Varying a minibinder against WhiB

WhiB is a transcription factor from Actinomycetes. The site in question is a mostly helical patch that mixes nonpolar side chains with threonines and charged residues.

The target sequence: MSNLSAPLPANNPCGSCPYRRNVPSGVWDASEYEKLPRYDAATTDQPARLFLCHQQDGRICAGWAGCHDMDHNLAARVAVLDGQLTPDEHQQLLDYTTDVPLFDSGQDAADHGRADESNPGQRARQMARKLRHRQKLQAQDAGPSVELDQI

The starting binder, 75 residues with a leading loop and two helices: LKKNKGKPASKYQIEEAKDLYVLYNARRIEIIDLIEKYERNPGSLSEERYEKYKEKRDELKILLDAIKELLEENA

A model of the two together, with the target as the first chain:
């Protein structure tokens, strides 16, 4: 039943989403922030893979969908071609908006997230601890072979 | 694209495929031209850049072939 839902974004980004203007710097590893600017490129130079959020059951990341120009997004267009998105779902993704303030680009989000990478504040450390704990619980439920090549 | 095997492509998918083909084919031609310029004049690009262009050329070929196959099967 739950796996029949569309992969469309949740109404709002998760609380730790790197695209939120108000998320503290330093929550994620540098390797995660490095992914974000790649989607700023021209369509032909973007990654072809949808950016998913494990915090929201593997749905398309709401911050990603709200920050980047979905009309010129390679991953969404490829997802239509290979049947991962229906035409209606693609149109809903193109129309996605959120009232949550987001960075203007993946580069801006990454620059912010990496600003305190080696010295994160208390809030960032708390968020990072919750994320690591959740990842451990998800790994236990899914088994070791299904670990965590996603956020 | 192979994930759509055995199912007819919708009109929406066909039009998207046509648009993507044009876009990627133009980009691949640009990349081939850059590769050829480097091979004639080593030093026009860094070696790292050259290797990335060759990788992109090959990735685009795979994508373009899959799009072309989809279009031909639904012509």
């Amino acid at each position: 039943m739950s796996n029949l839902s569309a992969p469309l974004p949740a109404n709002n980004p998760c609380g730790s989403c790197p695209y939120r203007r108000n998320v503290p710097s330093g929550v994620w590893d540098a390797s995660e922030y490095e992914k974000l600017p790649r989607y700023d490129a021209a369509t032909t130079d973007q990654p072809a893979r949808l950016f998913l959020c494990h915090q929201q059951d593997g749905r398309i990341c709401a911050g990603w969908a709200g920050c980047h120009d979905m009309d010129h997004n390679l991953a969404a267009r490829v997802a239509v071609l290979d049947g991962q998105l229906t035409p209606d779902e693609h149109q809903q993704l193109l129309d996605y908006t959120t009232d949550v303030p987001l960075f203007d680009s993946g580069q801006d989000a990454a620059d912010h997230g990496r600003a305190d990478e080696s010295n994160p504040g208390q809030r960032a450390r708390q968020m990072a601890r919750k994320l690591r704990h959740r990842q451990k619980l998800q790994a236990q439920d899914a088994g070791p072979s299904v670990e965590l090549d996603q956020i | 694209l192979k994930k759509n095997k055995g199912k007819p492509a919708s009109k929406y998918q066909i039009e998207e495929a046509k648009d993507l083909y044009v876009l990627y084919n133009a980009r691949r031609i640009e990349i081939i031209d850059l590769i050829e310029k480097y091979e004639r004049n080593p030093g026009s690009l860094s070696e790292e850049r050259y290797e990335k262009y060759k990788e992109k050329r090959d990735e685009l070929k795979i994508l373009l072939d899959a799009i072309k196959e989809l279009l031909e099967e639904n012509a």

Every structure and outcome here is computed, and none has been checked by experiment. Each design is compared with the working design, the best so far, and its mutations carry forward only where stated.

1. The binder's loop residue Lys3 rests on WhiB's Asp82, and Leu20 in the first helix on WhiB's Arg77 and Leu81. Is K3V with L20K a gain, a loss or a wash? A large predicted loss. No reliable pose emerges, perhaps because Lys20 brings a positive charge near the target's Arg77, though either mutation could be responsible.

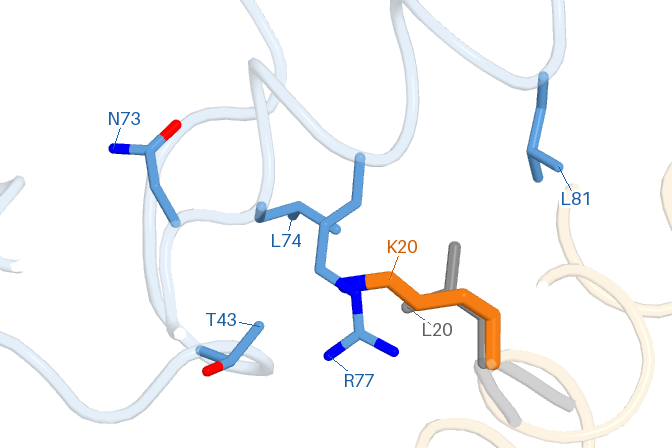
L20K laid onto the earlier pose, with the old side chain gray, the new one orange, and WhiB residues including Leu74, Arg77 and Leu81 blue. Dashes in these pictures mark polar contacts in a single prediction; some don't hold up in repeat predictions, and the text doesn't count them.

2. L20V shortens that same leucine, while R27Q replaces a first-helix arginine that touches WhiB's Thr44 and forms a salt bridge with its Asp45. True or false: the pair weakens predicted binding? True, severely. The binder cannot be placed with confidence, possibly having lost both nonpolar reach and a charge pair.

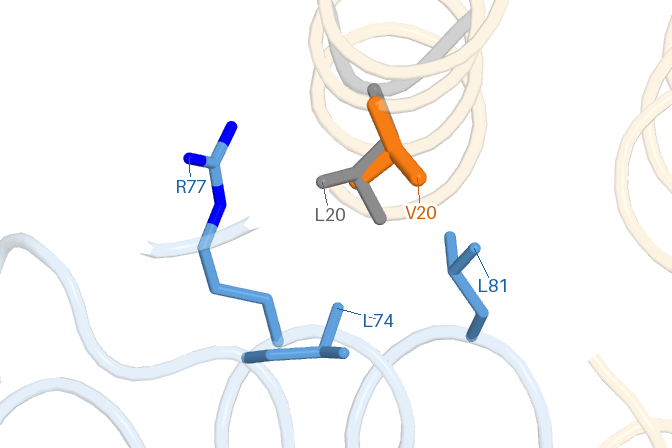
L20V laid onto the earlier pose, beside WhiB's Leu74, Arg77 and Leu81.

3. Any binding penalty from R27H, which changes only that salt-bridging arginine? Yes, a predicted penalty. The pose is uncertain, but histidine is shorter and mostly neutral, so it is probably a poor partner for the target's Asp45.

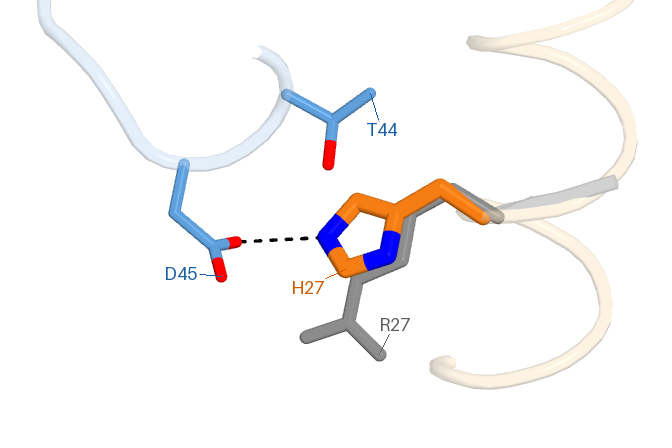
R27H beside WhiB's Thr44 and Asp45.

4. The binder's Asn4, in the loop, grazes WhiB's Leu81 and Asp82. Its first-helix Glu16 lies against WhiB's Leu81 and forms a salt bridge with the neighboring Arg77. Do N4V and E16W bring a gain, a loss or a wash? A heavy computed loss, with no dependable pose. Tryptophan may be too bulky, although its effect is not isolated.

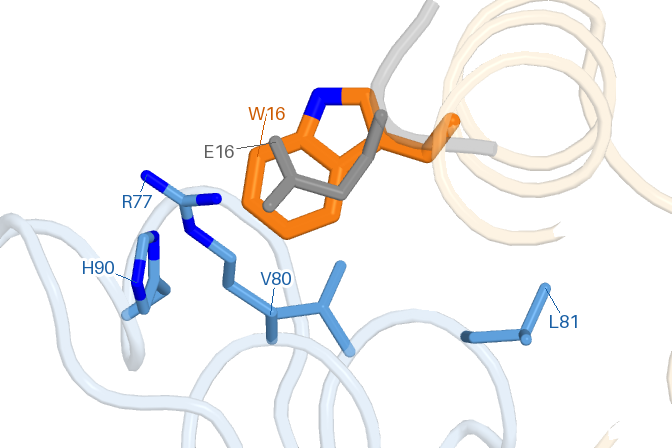
E16W with WhiB's Arg77, Val80, Leu81 and His90.

5. Leu70, in the binder's second helix, only brushes WhiB's Leu81. Is it true that L70Q makes a weaker binder? Yes, far weaker in the prediction, with no convincing pose. So faint a contact does not explain this; the leucine may help hold the binder's own helices together.

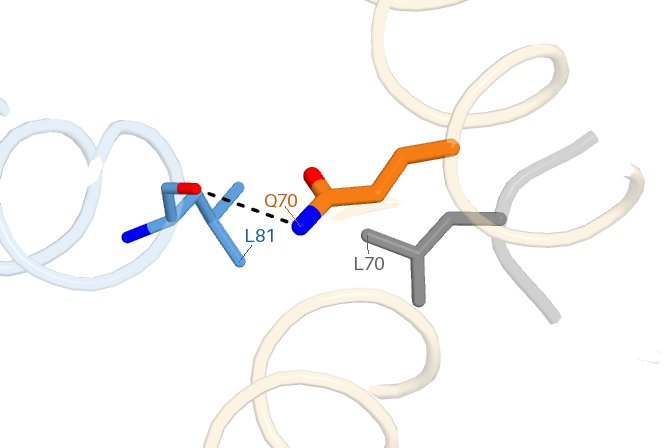
L70Q near WhiB's Leu81.

6. Gln13, in the binder's first helix, leans on WhiB's Val80 and hydrogen-bonds to the backbone of Val80 and Leu81. Any penalty from Q13I? None predicted, and no bonus either. Isoleucine merely skims the target's Val80, Leu81 and Pro87, but a new hydrogen bond from the binder's Tyr12 to WhiB's Gln91 may compensate.

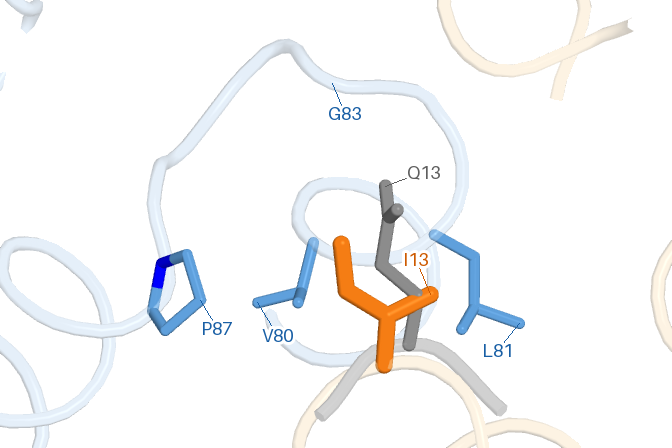
Q13I with WhiB's Val80, Leu81, Gly83 and Pro87.

7. E16Y replaces the glutamate paired with WhiB's Arg77, and K56H a second-helix lysine that hydrogen-bonds to the backbone of WhiB's Thr44. Gain, loss or wash? A large modelled loss. No pose can be trusted. A second aromatic ring at position 16 suggests crowding, but His56 could contribute.

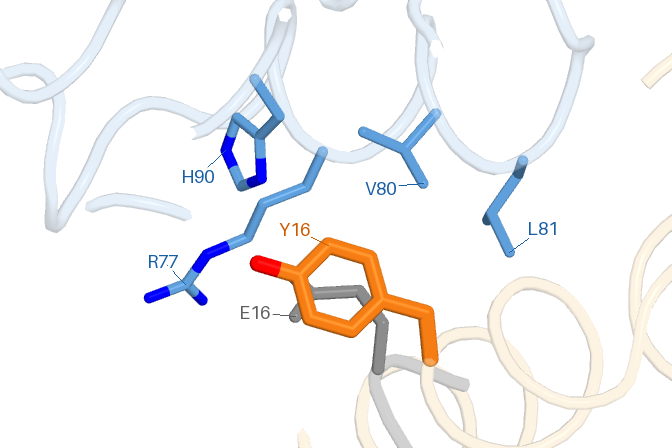
E16Y with WhiB's Arg77, Val80, Leu81 and His90.

8. N4T alters the loop's light contact with WhiB's Leu81 and Asp82, and R27V replaces the partner of its Asp45. True or false: predicted binding weakens? True, by a wide margin. The binder's placement is unresolved, plausibly because valine cannot form the salt bridge, though Thr4 may matter too.

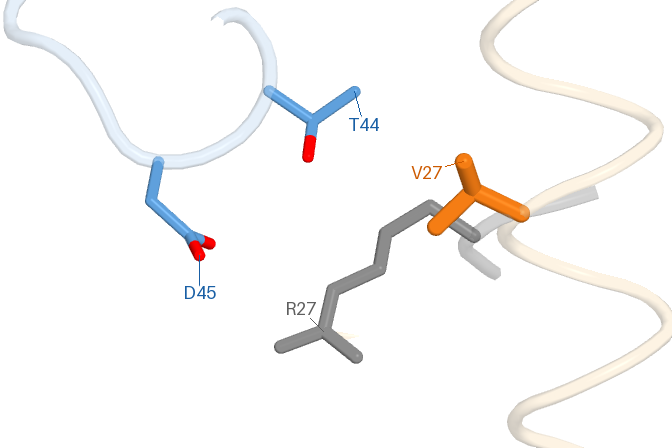
R27V beside WhiB's Thr44 and Asp45.

9. The binder's first-helix Tyr12 sits against WhiB's Val80 and Pro87 and hydrogen-bonds to its His90, while Gln13 bonds to the target's backbone. Any penalty from Y12F with Q13L? Yes, predicted binding drops, and no clear pose remains. Both side chains lose their hydrogen-bonding groups, which may be the cost.

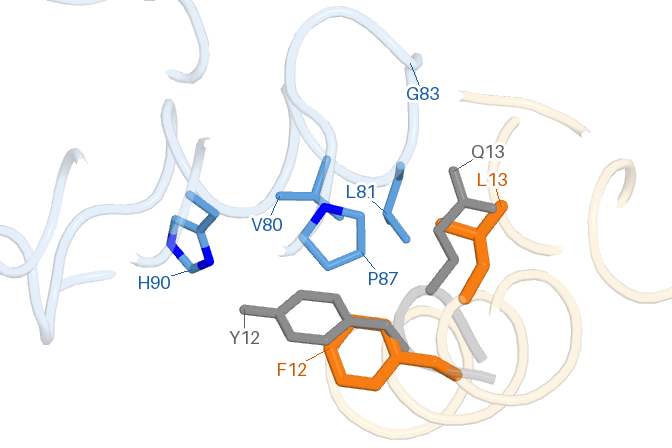
Y12F and Q13L with WhiB's Val80, Leu81, Pro87 and His90.

10. Y12F and R27N change the partners of WhiB's His90 and Asp45, respectively. Gain, loss or wash? A steep predicted loss. There is no reliable pose to inspect, but the pair probably removes polar anchors at both ends of the site.

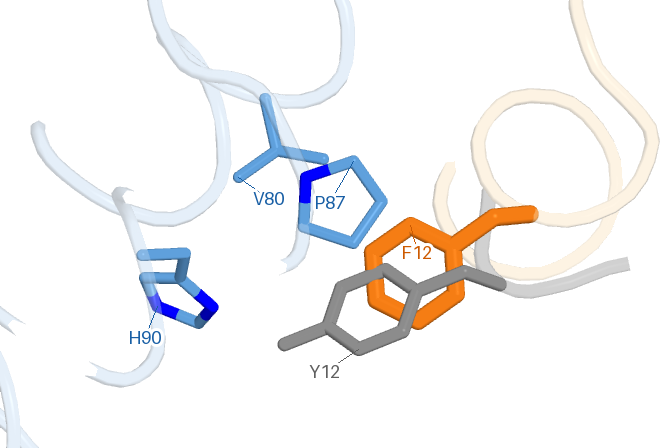
Y12F with WhiB's Val80, Pro87 and His90.

11. E16M replaces the glutamate that touches WhiB's Leu81 and pairs with its Arg77. True or false: this makes a weaker binder? False, it is predicted to be stronger, and E16M joins the working design. Methionine contacts the target's Arg77, Val80 and Leu81, although the binder's Leu23 leaves WhiB's Thr43 and Thr44. A flexible nonpolar chain seems to suit this spot better than a charge or a ring.

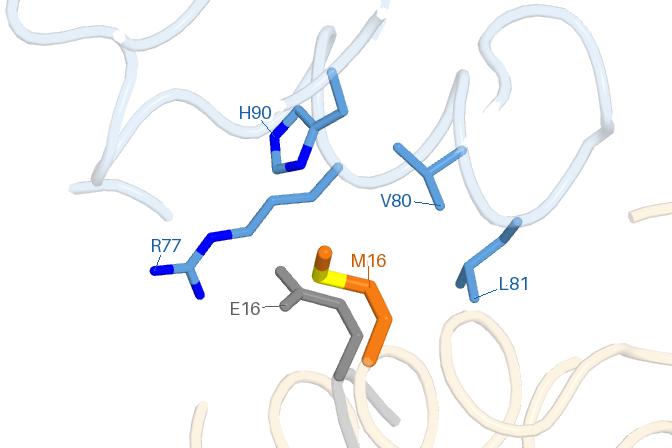
E16M with WhiB's Arg77, Val80, Leu81 and His90.

12. Any penalty from K56T, at the lysine bonded to WhiB's Thr44 backbone? None in the prediction, nor any bonus. Threonine makes no lasting target contact, the binder's Leu23 regains WhiB's Thr43, and its Ala17 leaves WhiB's Leu81. The lysine's hydrogen bond appears dispensable.

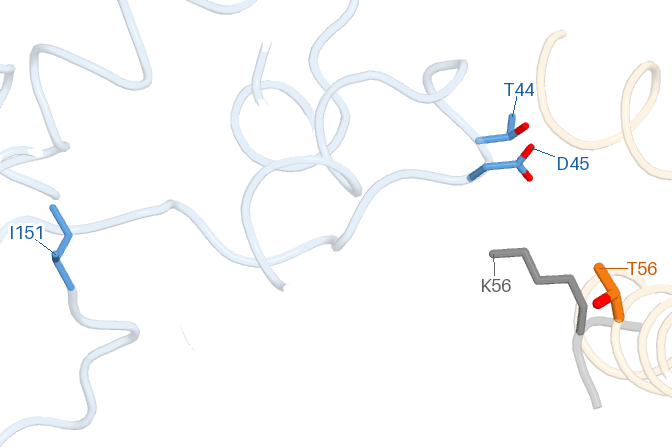
K56T with WhiB's Thr44, Asp45 and Ile151.

13. In the working design's loop, Lys2 and Lys3 only graze WhiB's Asp82, with Lys2 also brushing its Gln150. Is K2R with K3L a gain, a loss or a wash? A predicted gain, and both are kept. Arg2 stays peripheral, but Leu3 settles on the target's Leu81 and Asp82, and the binder's Asn4 backbone hydrogen-bonds to that aspartate. The binder's Leu1 releases WhiB's Leu81, while its Leu23 again meets both target threonines. A better-seated loop is the likely benefit.

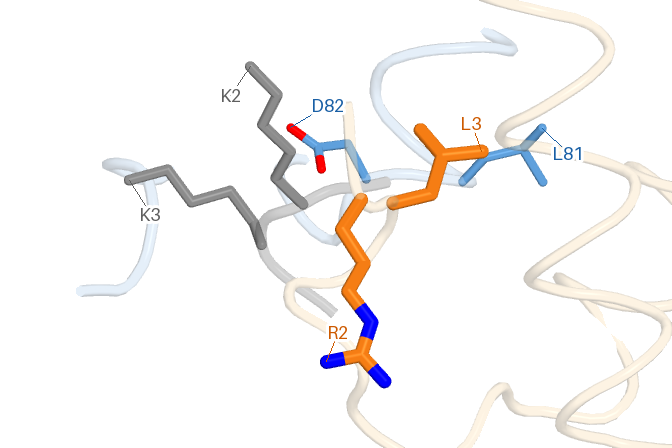
K2R and K3L beside WhiB's Leu81 and Asp82, with the old binder laid onto the new pose.

14. Ala17, in the binder's first helix, touches WhiB's Leu81. True or false: A17Y weakens predicted binding? True, greatly. Tyrosine keeps that contact and the binder's Arg2 moves against WhiB's Asp82, but the Leu3 contacts and the Asn4 hydrogen bond vanish. The large ring probably pushes the loop aside.

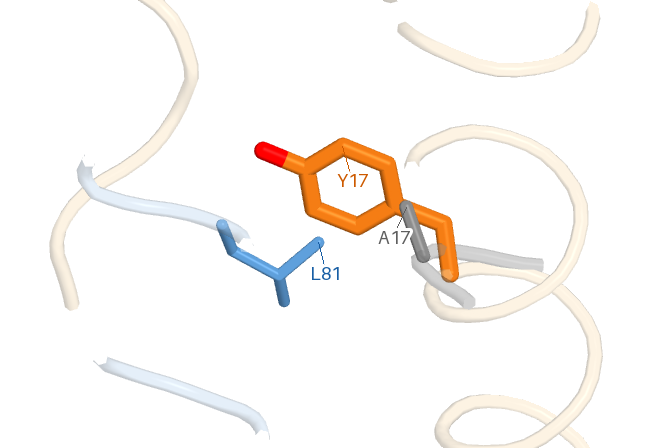
A17Y beside WhiB's Leu81.

15. The binder's Tyr12 still hydrogen-bonds to WhiB's His90, and its Gln13 to WhiB's Val80 backbone. Any penalty from Y12N with Q13I? Yes, a large computed one, leaving no credible pose. Q13I alone is tolerated in an earlier design, so suspicion falls on the missing tyrosine.

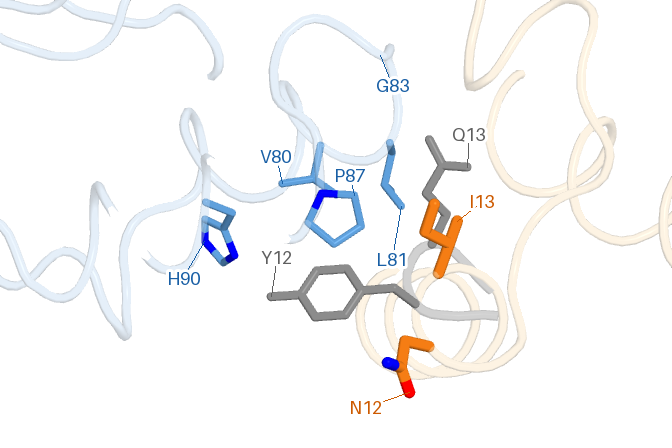
Y12N and Q13I with WhiB's Val80, Leu81, Pro87 and His90.

16. R2A trims a loop arginine that hardly reaches WhiB's Asp82. Gain, loss or wash? A predicted wash. Alanine has the same faint contact, while the binder's Leu23 slips off the target's threonines. This suggests that Leu3 supplies most of the earlier loop gain.

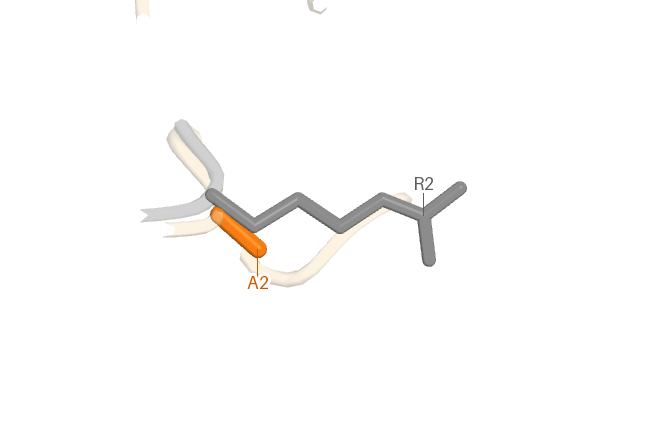
R2A, with no WhiB residue close enough to draw.

17. N4E changes the residue whose backbone bonds to WhiB's Asp82, and Y12R the ring against its Val80 and Pro87. Is it true that predicted binding suffers? Yes, badly, and the pose is unresolved. Glutamate may repel the aspartate, and arginine may be a poor substitute for the ring; the two effects cannot be separated.

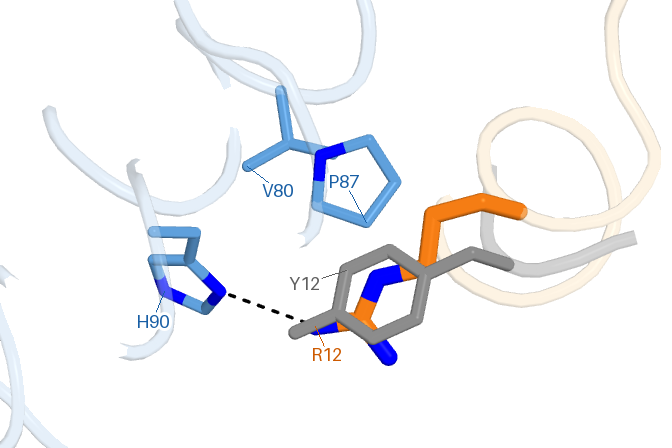
Y12R with WhiB's Val80, Pro87 and His90.

18. The binder's first-helix Tyr24 lies on WhiB's Thr44 and Leu74, while its second-helix Lys52 has no consistent target contact. Any penalty from Y24L with K52F? None; the prediction is a large bonus, and both enter the working design. Leu24 keeps the same partners, and Phe52 rests against the target's Asp45. A neater fit, added contact surface or both could explain it.

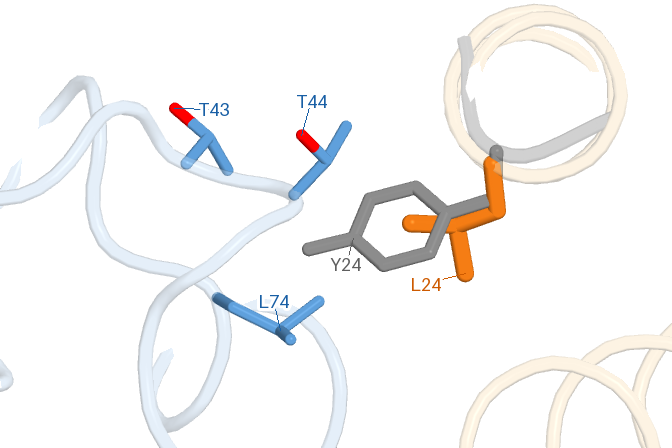
Y24L with WhiB's Thr43, Thr44 and Leu74.

19. The binder's Arg2 skims WhiB's Asp82, and its Leu3 covers WhiB's Leu81 and Asp82. Is R2K with L3F a gain, a loss or a wash? A computed wash. Lys2 remains marginal, and Phe3 keeps the leucine's contacts while adding the target's Val78. Either nonpolar side chain seems sufficient.

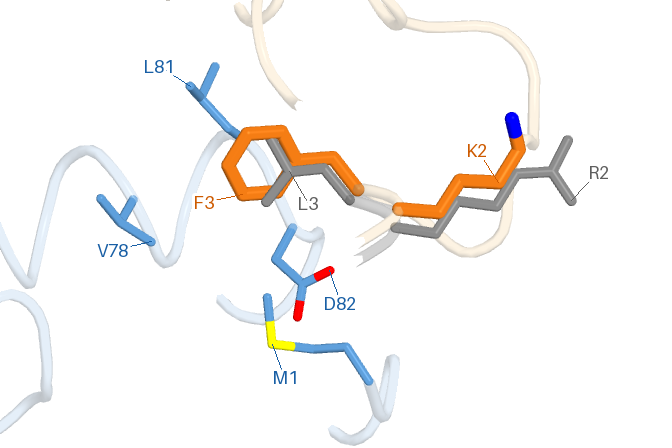
R2K and L3F with WhiB's Val78, Leu81 and Asp82.

The best of the series is design 18, which carries K2R, K3L, E16M, Y24L and K52F. It has a confidently modelled interface and is predicted to bind far better than the start.

Its sequence: LRLNKGKPASKYQIEMAKDLYVLLNARRIEIIDLIEKYERNPGSLSEERYEFYKEKRDELKILLDAIKELLEENA

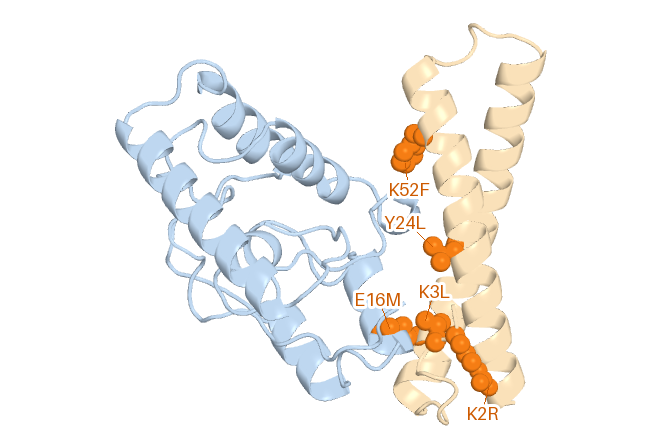
The whole final complex, with WhiB pale blue, the binder pale orange, and side chains that differ from the start as orange spheres.

So what does WhiB want? The predictions favor nonpolar coverage of its helix from Leu74 to Leu81: leucine or phenylalanine at binder position 3, methionine at 16, a small residue such as alanine at 17, and leucine at 20. On either side, they favor the binder's Tyr12 against WhiB's Pro87 and His90, and its Arg27 paired with WhiB's Asp45. The binder's Leu24 and Phe52 are favored as a pair, while positions 2, 13 and 56 each tolerate at least one substitution.

Single mutations argue against a bulky ring at binder position 17, histidine at 27 and a polar residue at 70. The predictions also disfavor aromatic rings at 16 and replacing Tyr12 or Leu20, though that evidence comes only from paired mutations.